Side-chain swaps in a minibinder against diadenosine tetraphosphate hydrolase

The target is diadenosine tetraphosphate hydrolase from Pseudomonas.

Target sequence: MGWELTVSVDSVIYPLSVVQRTAYALAQNLMIQIRQADNLIHLDAAPTLLAGGTGSVTSAQQARELILRSLNDFALRAQIQHETSGLRELLAAAALRGAGV

Starting binder sequence: MSSLMRAFLESLRELREAIRELLSSGNFSSSKEEVLNEALKIVEEDIKEVEELAESGSEDNEKVMNYFRSFIAAMKNIAKKLEEVAERERR

Predicted complex (target, then binder):
């Protein structure tokens, strides 16, 4: 396979943890290396060399679509996790306030 | 069901159980219990709505995120109500 691709994203919008989970989830489809510089995170993608080419991606365009869709999915799931973190503690603290807590 | 819906349902179910635990183990005023029961009702209705959306076969992530944002706003309002009751009861 002769294609290669770099996807660059704003690390504020797509934190490193989101990019890492995306790369891990796509590891059977793509070879992805992560580079971080300043406020950008770069995903350098190439065809996987795994035997059998499981779920093979044959073009840079197909790889870009897969990467961007996966980044969006993991970013939205991370947003849900982040914003719901501490809600249980927030409600408990508010309820217990004035009761000796 | 989509992975986003699953993530949201997990969050809703965890909060439902947390509210139930507060109600069962806390020695709260009737005013605080009323607000906590309001929160429980909201969470239970949201669980039902997301489950119905999943049964319809919808995979609209924007719709799920809109439900999520409304849920977060509602729970922040609940916390505010609890704080107002607590301030009233401290006097």
């Amino acid at each position: 396979m002769g294609w290669e691709l770099t996807v660059s994203v704003d690390s504020v919008i797509y934190p490193l943890s989101v990019v890492q989970r995306t790369a891990y989830a796509l590891a059977q489809n793509l070879m992805i290396q992560i580079r971080q510089a300043d406020n950008l995170i770069h995903l350098d993608a190439a065809p996987t060399l795994l035997a059998g080419g499981t779920g093979s991606v044959t073009s840079a365009q197909q790889a870009r679509e897969l990467i961007l869709r996966s980044l969006n999915d993991f970013a939205l799931r991370a947003q849900i996790q982040h914003e719901t973190s501490g809600l249980r503690e927030l409600l408990a603290a508010a309820a217990l306030r004035g009761a000796g807590v | 069901m989509s992975s986003l819906m699953r993530a949201f349902l997990e969050s809703l179910r965890e909060l439902r159980e947390a509210i139930r635990e507060l109600l069962s183990s806390g020695n709260f005023s009737s005013s605080k219990e009323e607000v906590l029961n309001e929160a429980l009702k909201i969470v239970e209705e949201d669980i039902k709505e997301v489950e119905e959306l999943a049964e319809s076969g919808s995979e609209d992530n924007e719709k799920v995120m809109n439900y999520f944002r409304s849920f977060i706003a509602a729970m922040k309002n609940i916390a505010k109500k609890l704080e107002e009751v607590a301030e009233r009861e401290r006097r």

Every structure and binding outcome described here is computed, and none is measured.

Round 1 applies E83S+A86I to the starting binder, which serves as the reference, the best design so far. In the binder's third helix, E83 lies against target A94 and forms a salt bridge with R97, which A86 also touches. The predicted affinity of the variant trails that of the reference. S83 finds no lasting partner, I86 rests on target A94, and binder K32 trades its backbone hydrogen bonds to A95 and R97 for one to G98. Losing the charge pair is a plausible cause, though the swaps are not separated.

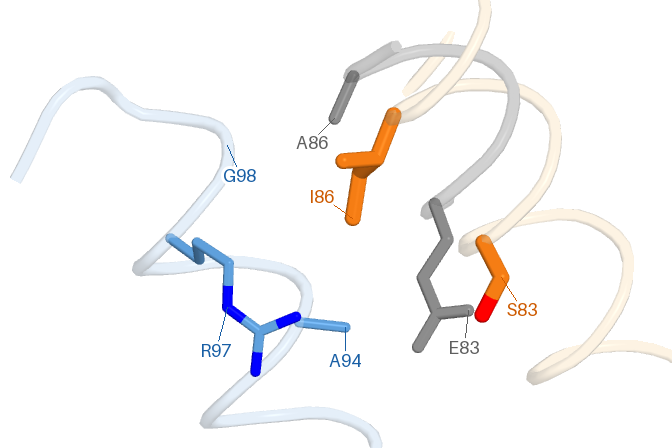
E83S+A86I near target A94, R97 and G98, with old side chains gray, new ones orange and target residues blue. Throughout, dashed lines are the polar contacts of just the one model drawn; some don't hold up in repeat predictions, and the text doesn't count them.

Round 2 makes A7I in the first helix, where alanine only grazes target I80. The variant is predicted to bind about as tightly as the reference, which stands. Isoleucine reaches target R77, I80 and Q81, but binder S3 loses its hydrogen bond to D73, so gains and losses may cancel.

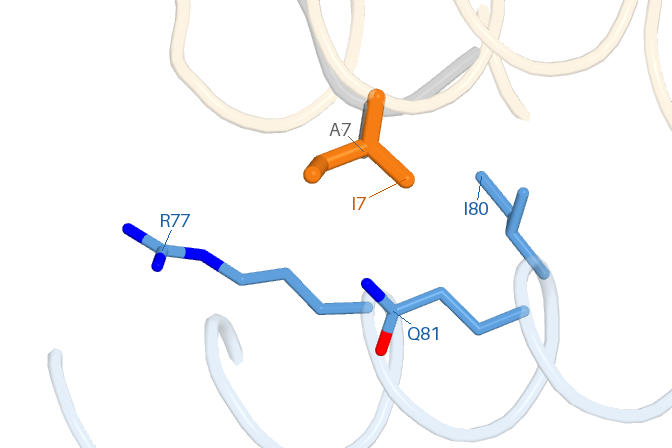
A7I beside target R77, I80 and Q81.

Round 3 combines S11T+L82Y. Binder S11 sits against target T84, and L82, in the third helix, against A94 and A95. The computed verdict is a severely impaired binder. No reliable bound arrangement emerges. Either the branched threonine or the bulky tyrosine could crowd a close approach between helices.

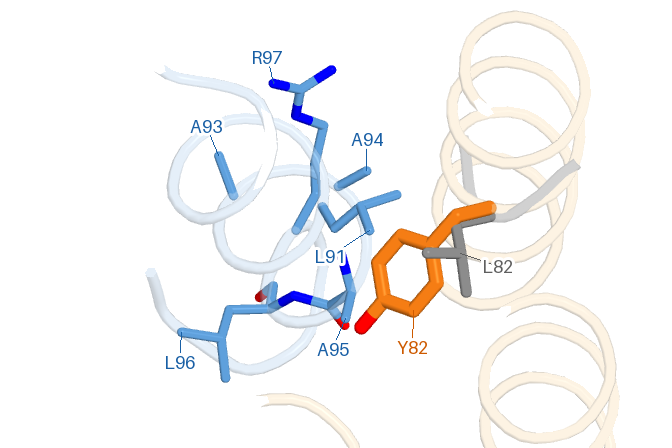
L82Y laid onto the earlier design's pose, with target L91 and A93 to R97.

Round 4 introduces A18L at a first-helix position that touches target R88. Predicted binding improves, and this variant becomes the reference. Leucine keeps the R88 contact, while binder M75 now also meets target L91. The larger side chain probably covers more of the arginine's nonpolar stem.

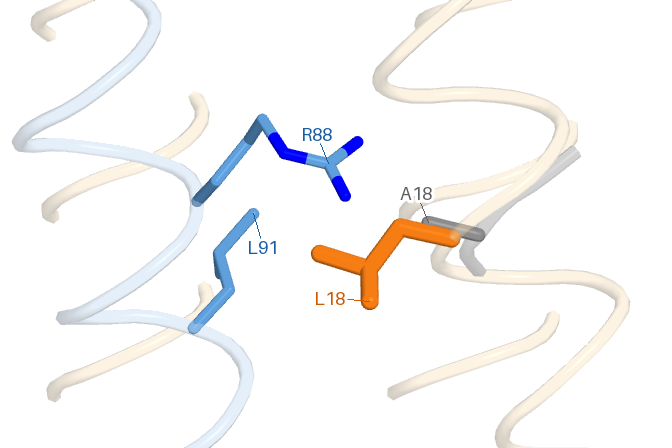
A18L with target R88 and L91.

Round 5 tries S11L+E14D in the first helix. S11 now hydrogen-bonds to target T84 as well as resting on it, and E14 brushes T84 and R88. The pair makes predicted binding much weaker, and the complex cannot be placed with confidence. Leucine adds bulk and removes a hydroxyl, while aspartate shortens the acid's reach. Together with round 3, this suggests little room at position 11, although neither round changes it alone.

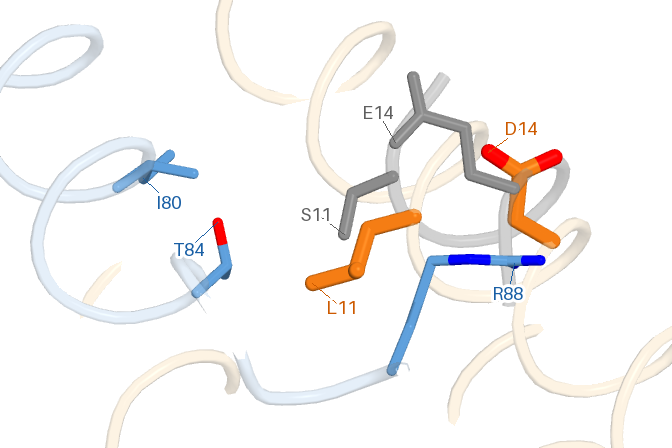
S11L+E14D near target I80, T84 and R88.

Round 6 returns to A7I, now alongside L18, with the original alanine touching target R77. As a variant of the reference, it is predicted to be about equally effective and is not kept. Isoleucine again spans target R77, I80 and Q81, and the hydrogen bond from binder S3 moves from D73 to R77. Wider contact here evidently need not bring a gain.

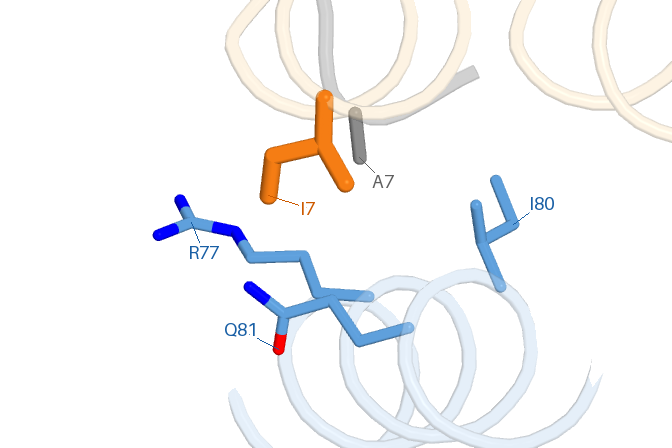
A7I against target R77, I80 and Q81.

Round 7 makes L15R, replacing a first-helix leucine that lies on target L87 and R88. The modelled affinity falls far below that of the reference. No dependable pose is found. A long, positive side chain probably fits poorly between a target leucine and another arginine.

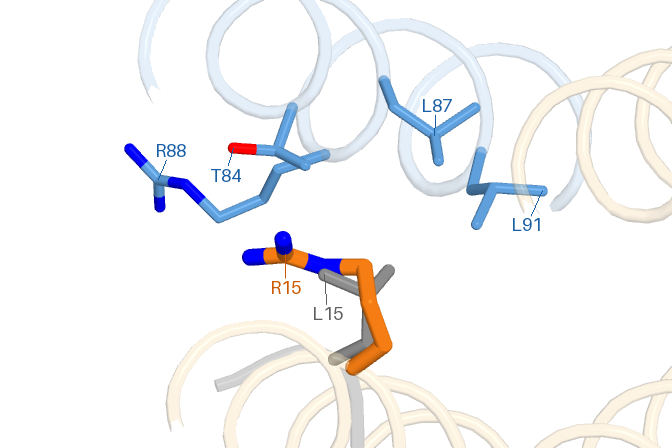
L15R among target T84, L87, R88 and L91.

Round 8 tests M75D in the third helix, where methionine covers target L87 and L91. The variant is expected to bind much less tightly, and its placement on the target is uncertain. Burying a short carboxylate against leucines would strip it of water without offering a compensating partner.

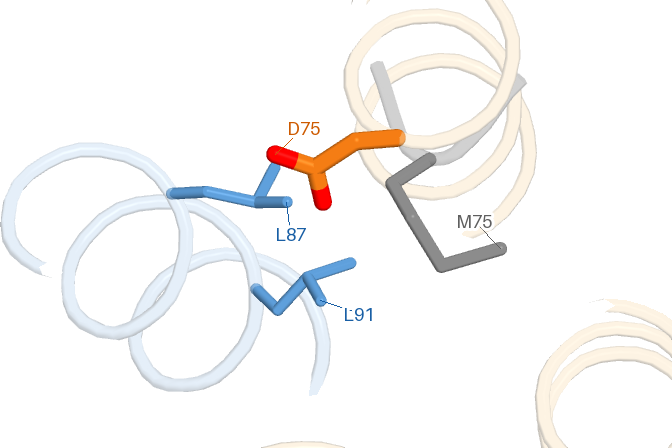
M75D laid onto the earlier design's pose, with target L87 and L91.

Round 9 makes E14A, removing a glutamate that only skims target T84 and R88. The prediction is an impaired binder. Alanine retains just a faint contact with R88. Because E14 forms a salt bridge with that arginine in the models from rounds 1 and 2, its charge may matter more than its light contact suggests.

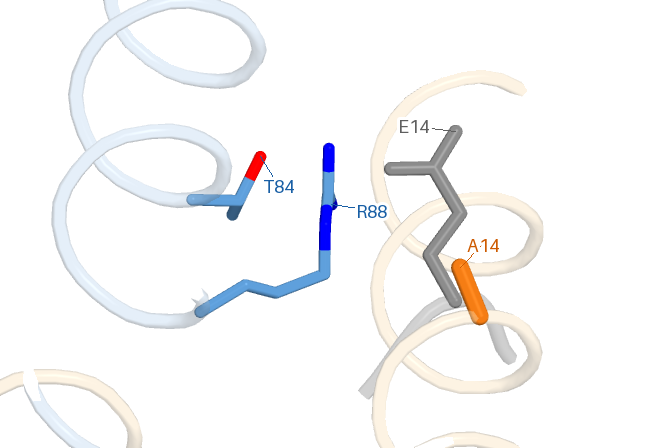
E14A near target T84 and R88.

Round 10 pairs L4I+N61L. In the first helix, L4 contacts target L76, R77 and I80; in the third, N61 is marginally near N72 and L76. Predicted binding holds steady, so the reference is unchanged. I4 exchanges target I80 for D73, and L61 settles on L76, while binder M65 loses I80. The packing appears to be redistributed without net benefit.

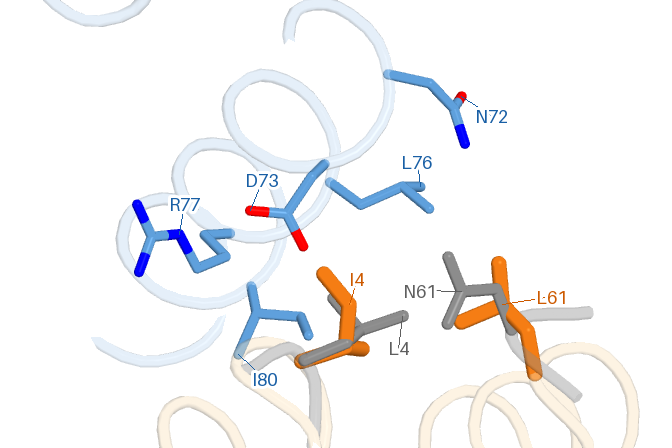
L4I+N61L with target N72, D73, L76, R77 and I80.

Round 11 makes F28L in the loop after the first helix, where the ring rests on target A95, L96 and A99. The swap makes no clear difference to predicted binding and is set aside. Leucine keeps only a glancing contact with A95, which suggests that this peripheral patch contributes little.

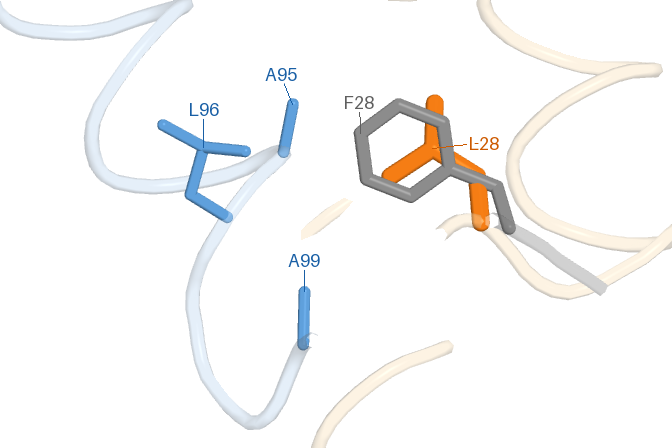
F28L near target A95, L96 and A99.

Round 12 combines L15T+M75Q. Binder L15 lies on target L87 and R88, and M75 on L87 and L91. This variant is predicted to be a stronger binder and becomes the reference. T15 only grazes R88 and L91, Q75 keeps L87, and binder E14 and F68 gain packing against R88 and T84, respectively. Less bulk at position 15 may let its neighbors settle closer, but neither swap can be credited alone. Both new residues are neutral, unlike those in rounds 7 and 8, so charge seems to be tolerated less well here than polarity.

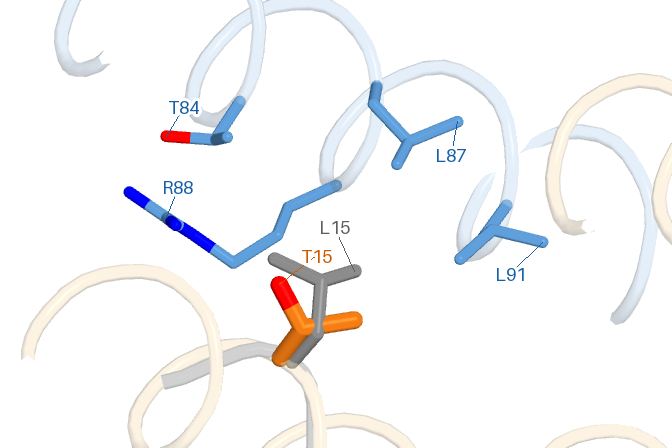
L15T with target T84, L87, R88 and L91.

Round 13 tries L36Q+Q75L. L36, in the second helix, is barely in reach of target A95, and Q75 rests on L87. The computed affinity roughly equals that of the reference, and neither swap is retained. Q36 remains marginal, L75 meets target L87 and L91, and binder T15 gains a hydrogen bond to R88. Position 75 seems to accept either a polar or a nonpolar uncharged side chain.

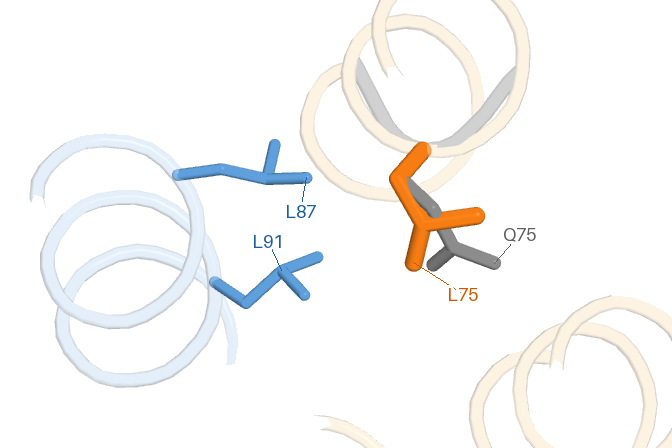
Q75L beside target L87 and L91.

Round 14 makes F68L in the third helix, where phenylalanine spans target I80, E83 and T84. The variant is predicted to bind less tightly. Leucine holds only I80, and binder I72 loses target L87. The broad ring probably fills a stretch of the helical face that leucine cannot cover.

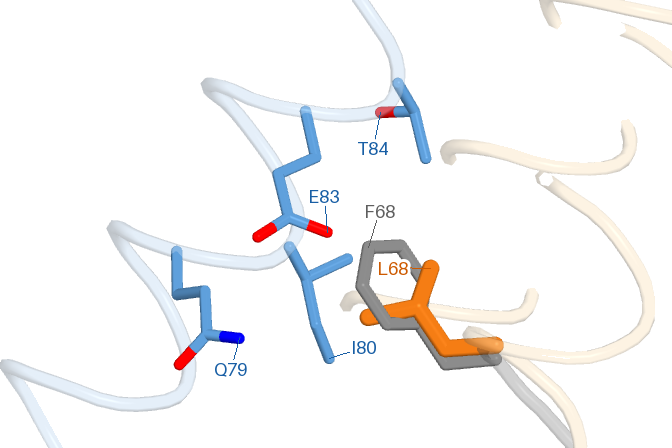
F68L with target Q79, I80, E83 and T84.

Round 15 tests K41Q at a second-helix position with no persistent target contact. The computed verdict is an equivalent binder, and the reference stands. Glutamine is likewise out of reach, which probably explains why losing the charge has so little effect.

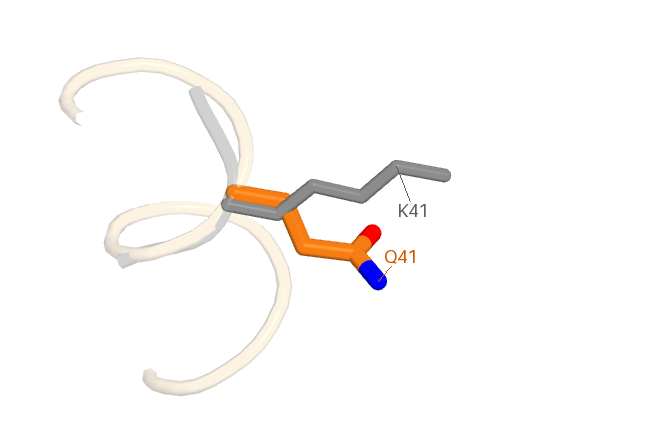
K41Q, with no target residue close enough to be drawn.

Round 16 joins A7D+L22I in the first helix, where A7 touches target R77 and L22 touches A95. Predicted binding stays about level, and the pair is dropped. D7 forms a salt bridge with target R77, and I22 meets A92 and A95, while binder F28 loses A95. The new charge pair may be too exposed to add much, or the other changes may offset it.

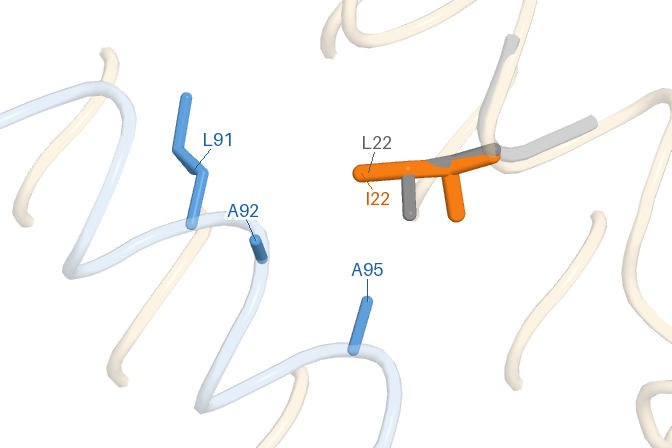
L22I near target L91, A92 and A95.

Round 17 makes M65L in the third helix, where methionine reaches target L76 and I80. The swap weakens predicted binding. Leucine makes no stable target contact, and binder I72 also loses target E83. The longer, flexible methionine likely bridges a gap that the branched leucine cannot.

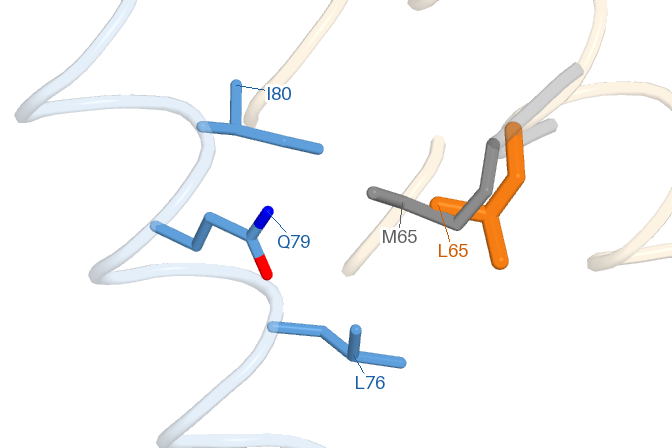
M65L near target L76, Q79 and I80.

Round 18 introduces A7T, with the alanine again resting on target R77. The variant is predicted to be a stronger binder and replaces the reference. Threonine contacts target R77, I80 and Q81, just as isoleucine does in earlier backgrounds without benefit, so the contacts alone do not explain the gain. Its smaller size and hydroxyl may better suit this partly polar patch.

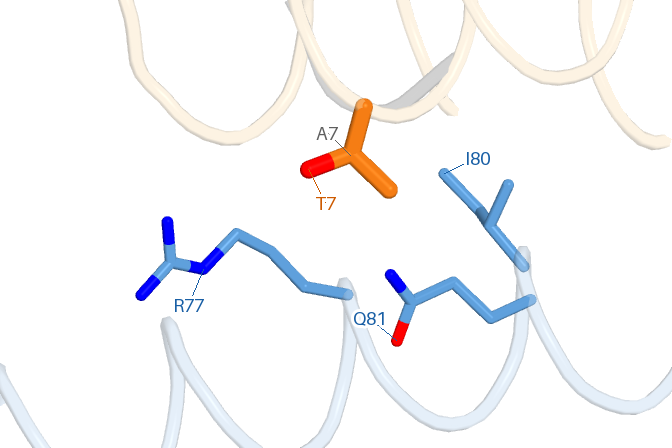
A7T against target R77, I80 and Q81.

Round 19 makes G26V in the loop after the first helix, where glycine has no regular target partner. The predicted affinity is close to that of the reference, which is retained. Valine reaches target L96 and binder L36 gains A95, but L22 loses A95. As in round 11, changing the loop's contacts seems to matter little.

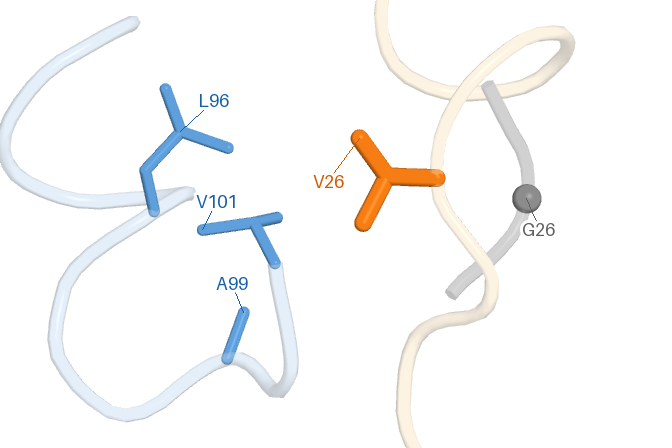
G26V near target L96, A99 and V101.

The best design is therefore that of round 18, carrying A7T+L15T+A18L+M75Q. It is predicted to bind far better than the starting design, with a confidently modelled interface.

Final binder sequence: MSSLMRTFLESLRETRELIRELLSSGNFSSSKEEVLNEALKIVEEDIKEVEELAESGSEDNEKVMNYFRSFIAAQKNIAKKLEEVAERERR

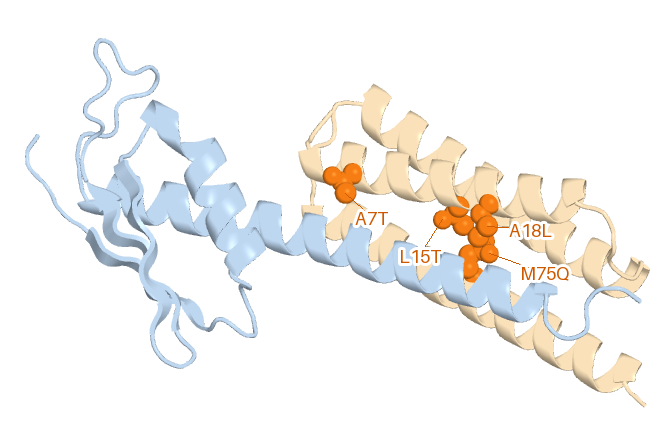
The final complex, with the target pale blue, the binder pale orange and side chains that differ from the start as orange spheres.

The predictions favor a binder that lays its first and third helices along the target helix running from D73 to L96. Around target L76, I80 and T84, they favor the reach of methionine at binder position 65 and an aromatic ring at 68, since leucine serves less well at both. Threonine suits position 7, beside target R77 and Q81. A small serine at 11, hydrogen-bonded to target T84, appears worth keeping.

At target R88, the models favor glutamate at binder position 14, which forms a salt bridge in the final complex, and leucine at 18. Near target L87 and L91, they favor uncharged residues at 15 and 75, with threonine and glutamine succeeding as a pair. Binder F71, I72, I78, A79 and L82 continue the nonpolar packing from target E83 to A95, and binder E83 pairs with R97, although none of these is tested alone.

The clearest things to avoid are arginine at binder position 15, aspartate at 75 and shorter reach at 14, 65 or 68. Added bulk at 11 or 82 and loss of the acid at 83 are also suspect, on the evidence of paired swaps. The swaps tried in the loop and second helix offer no predicted gain.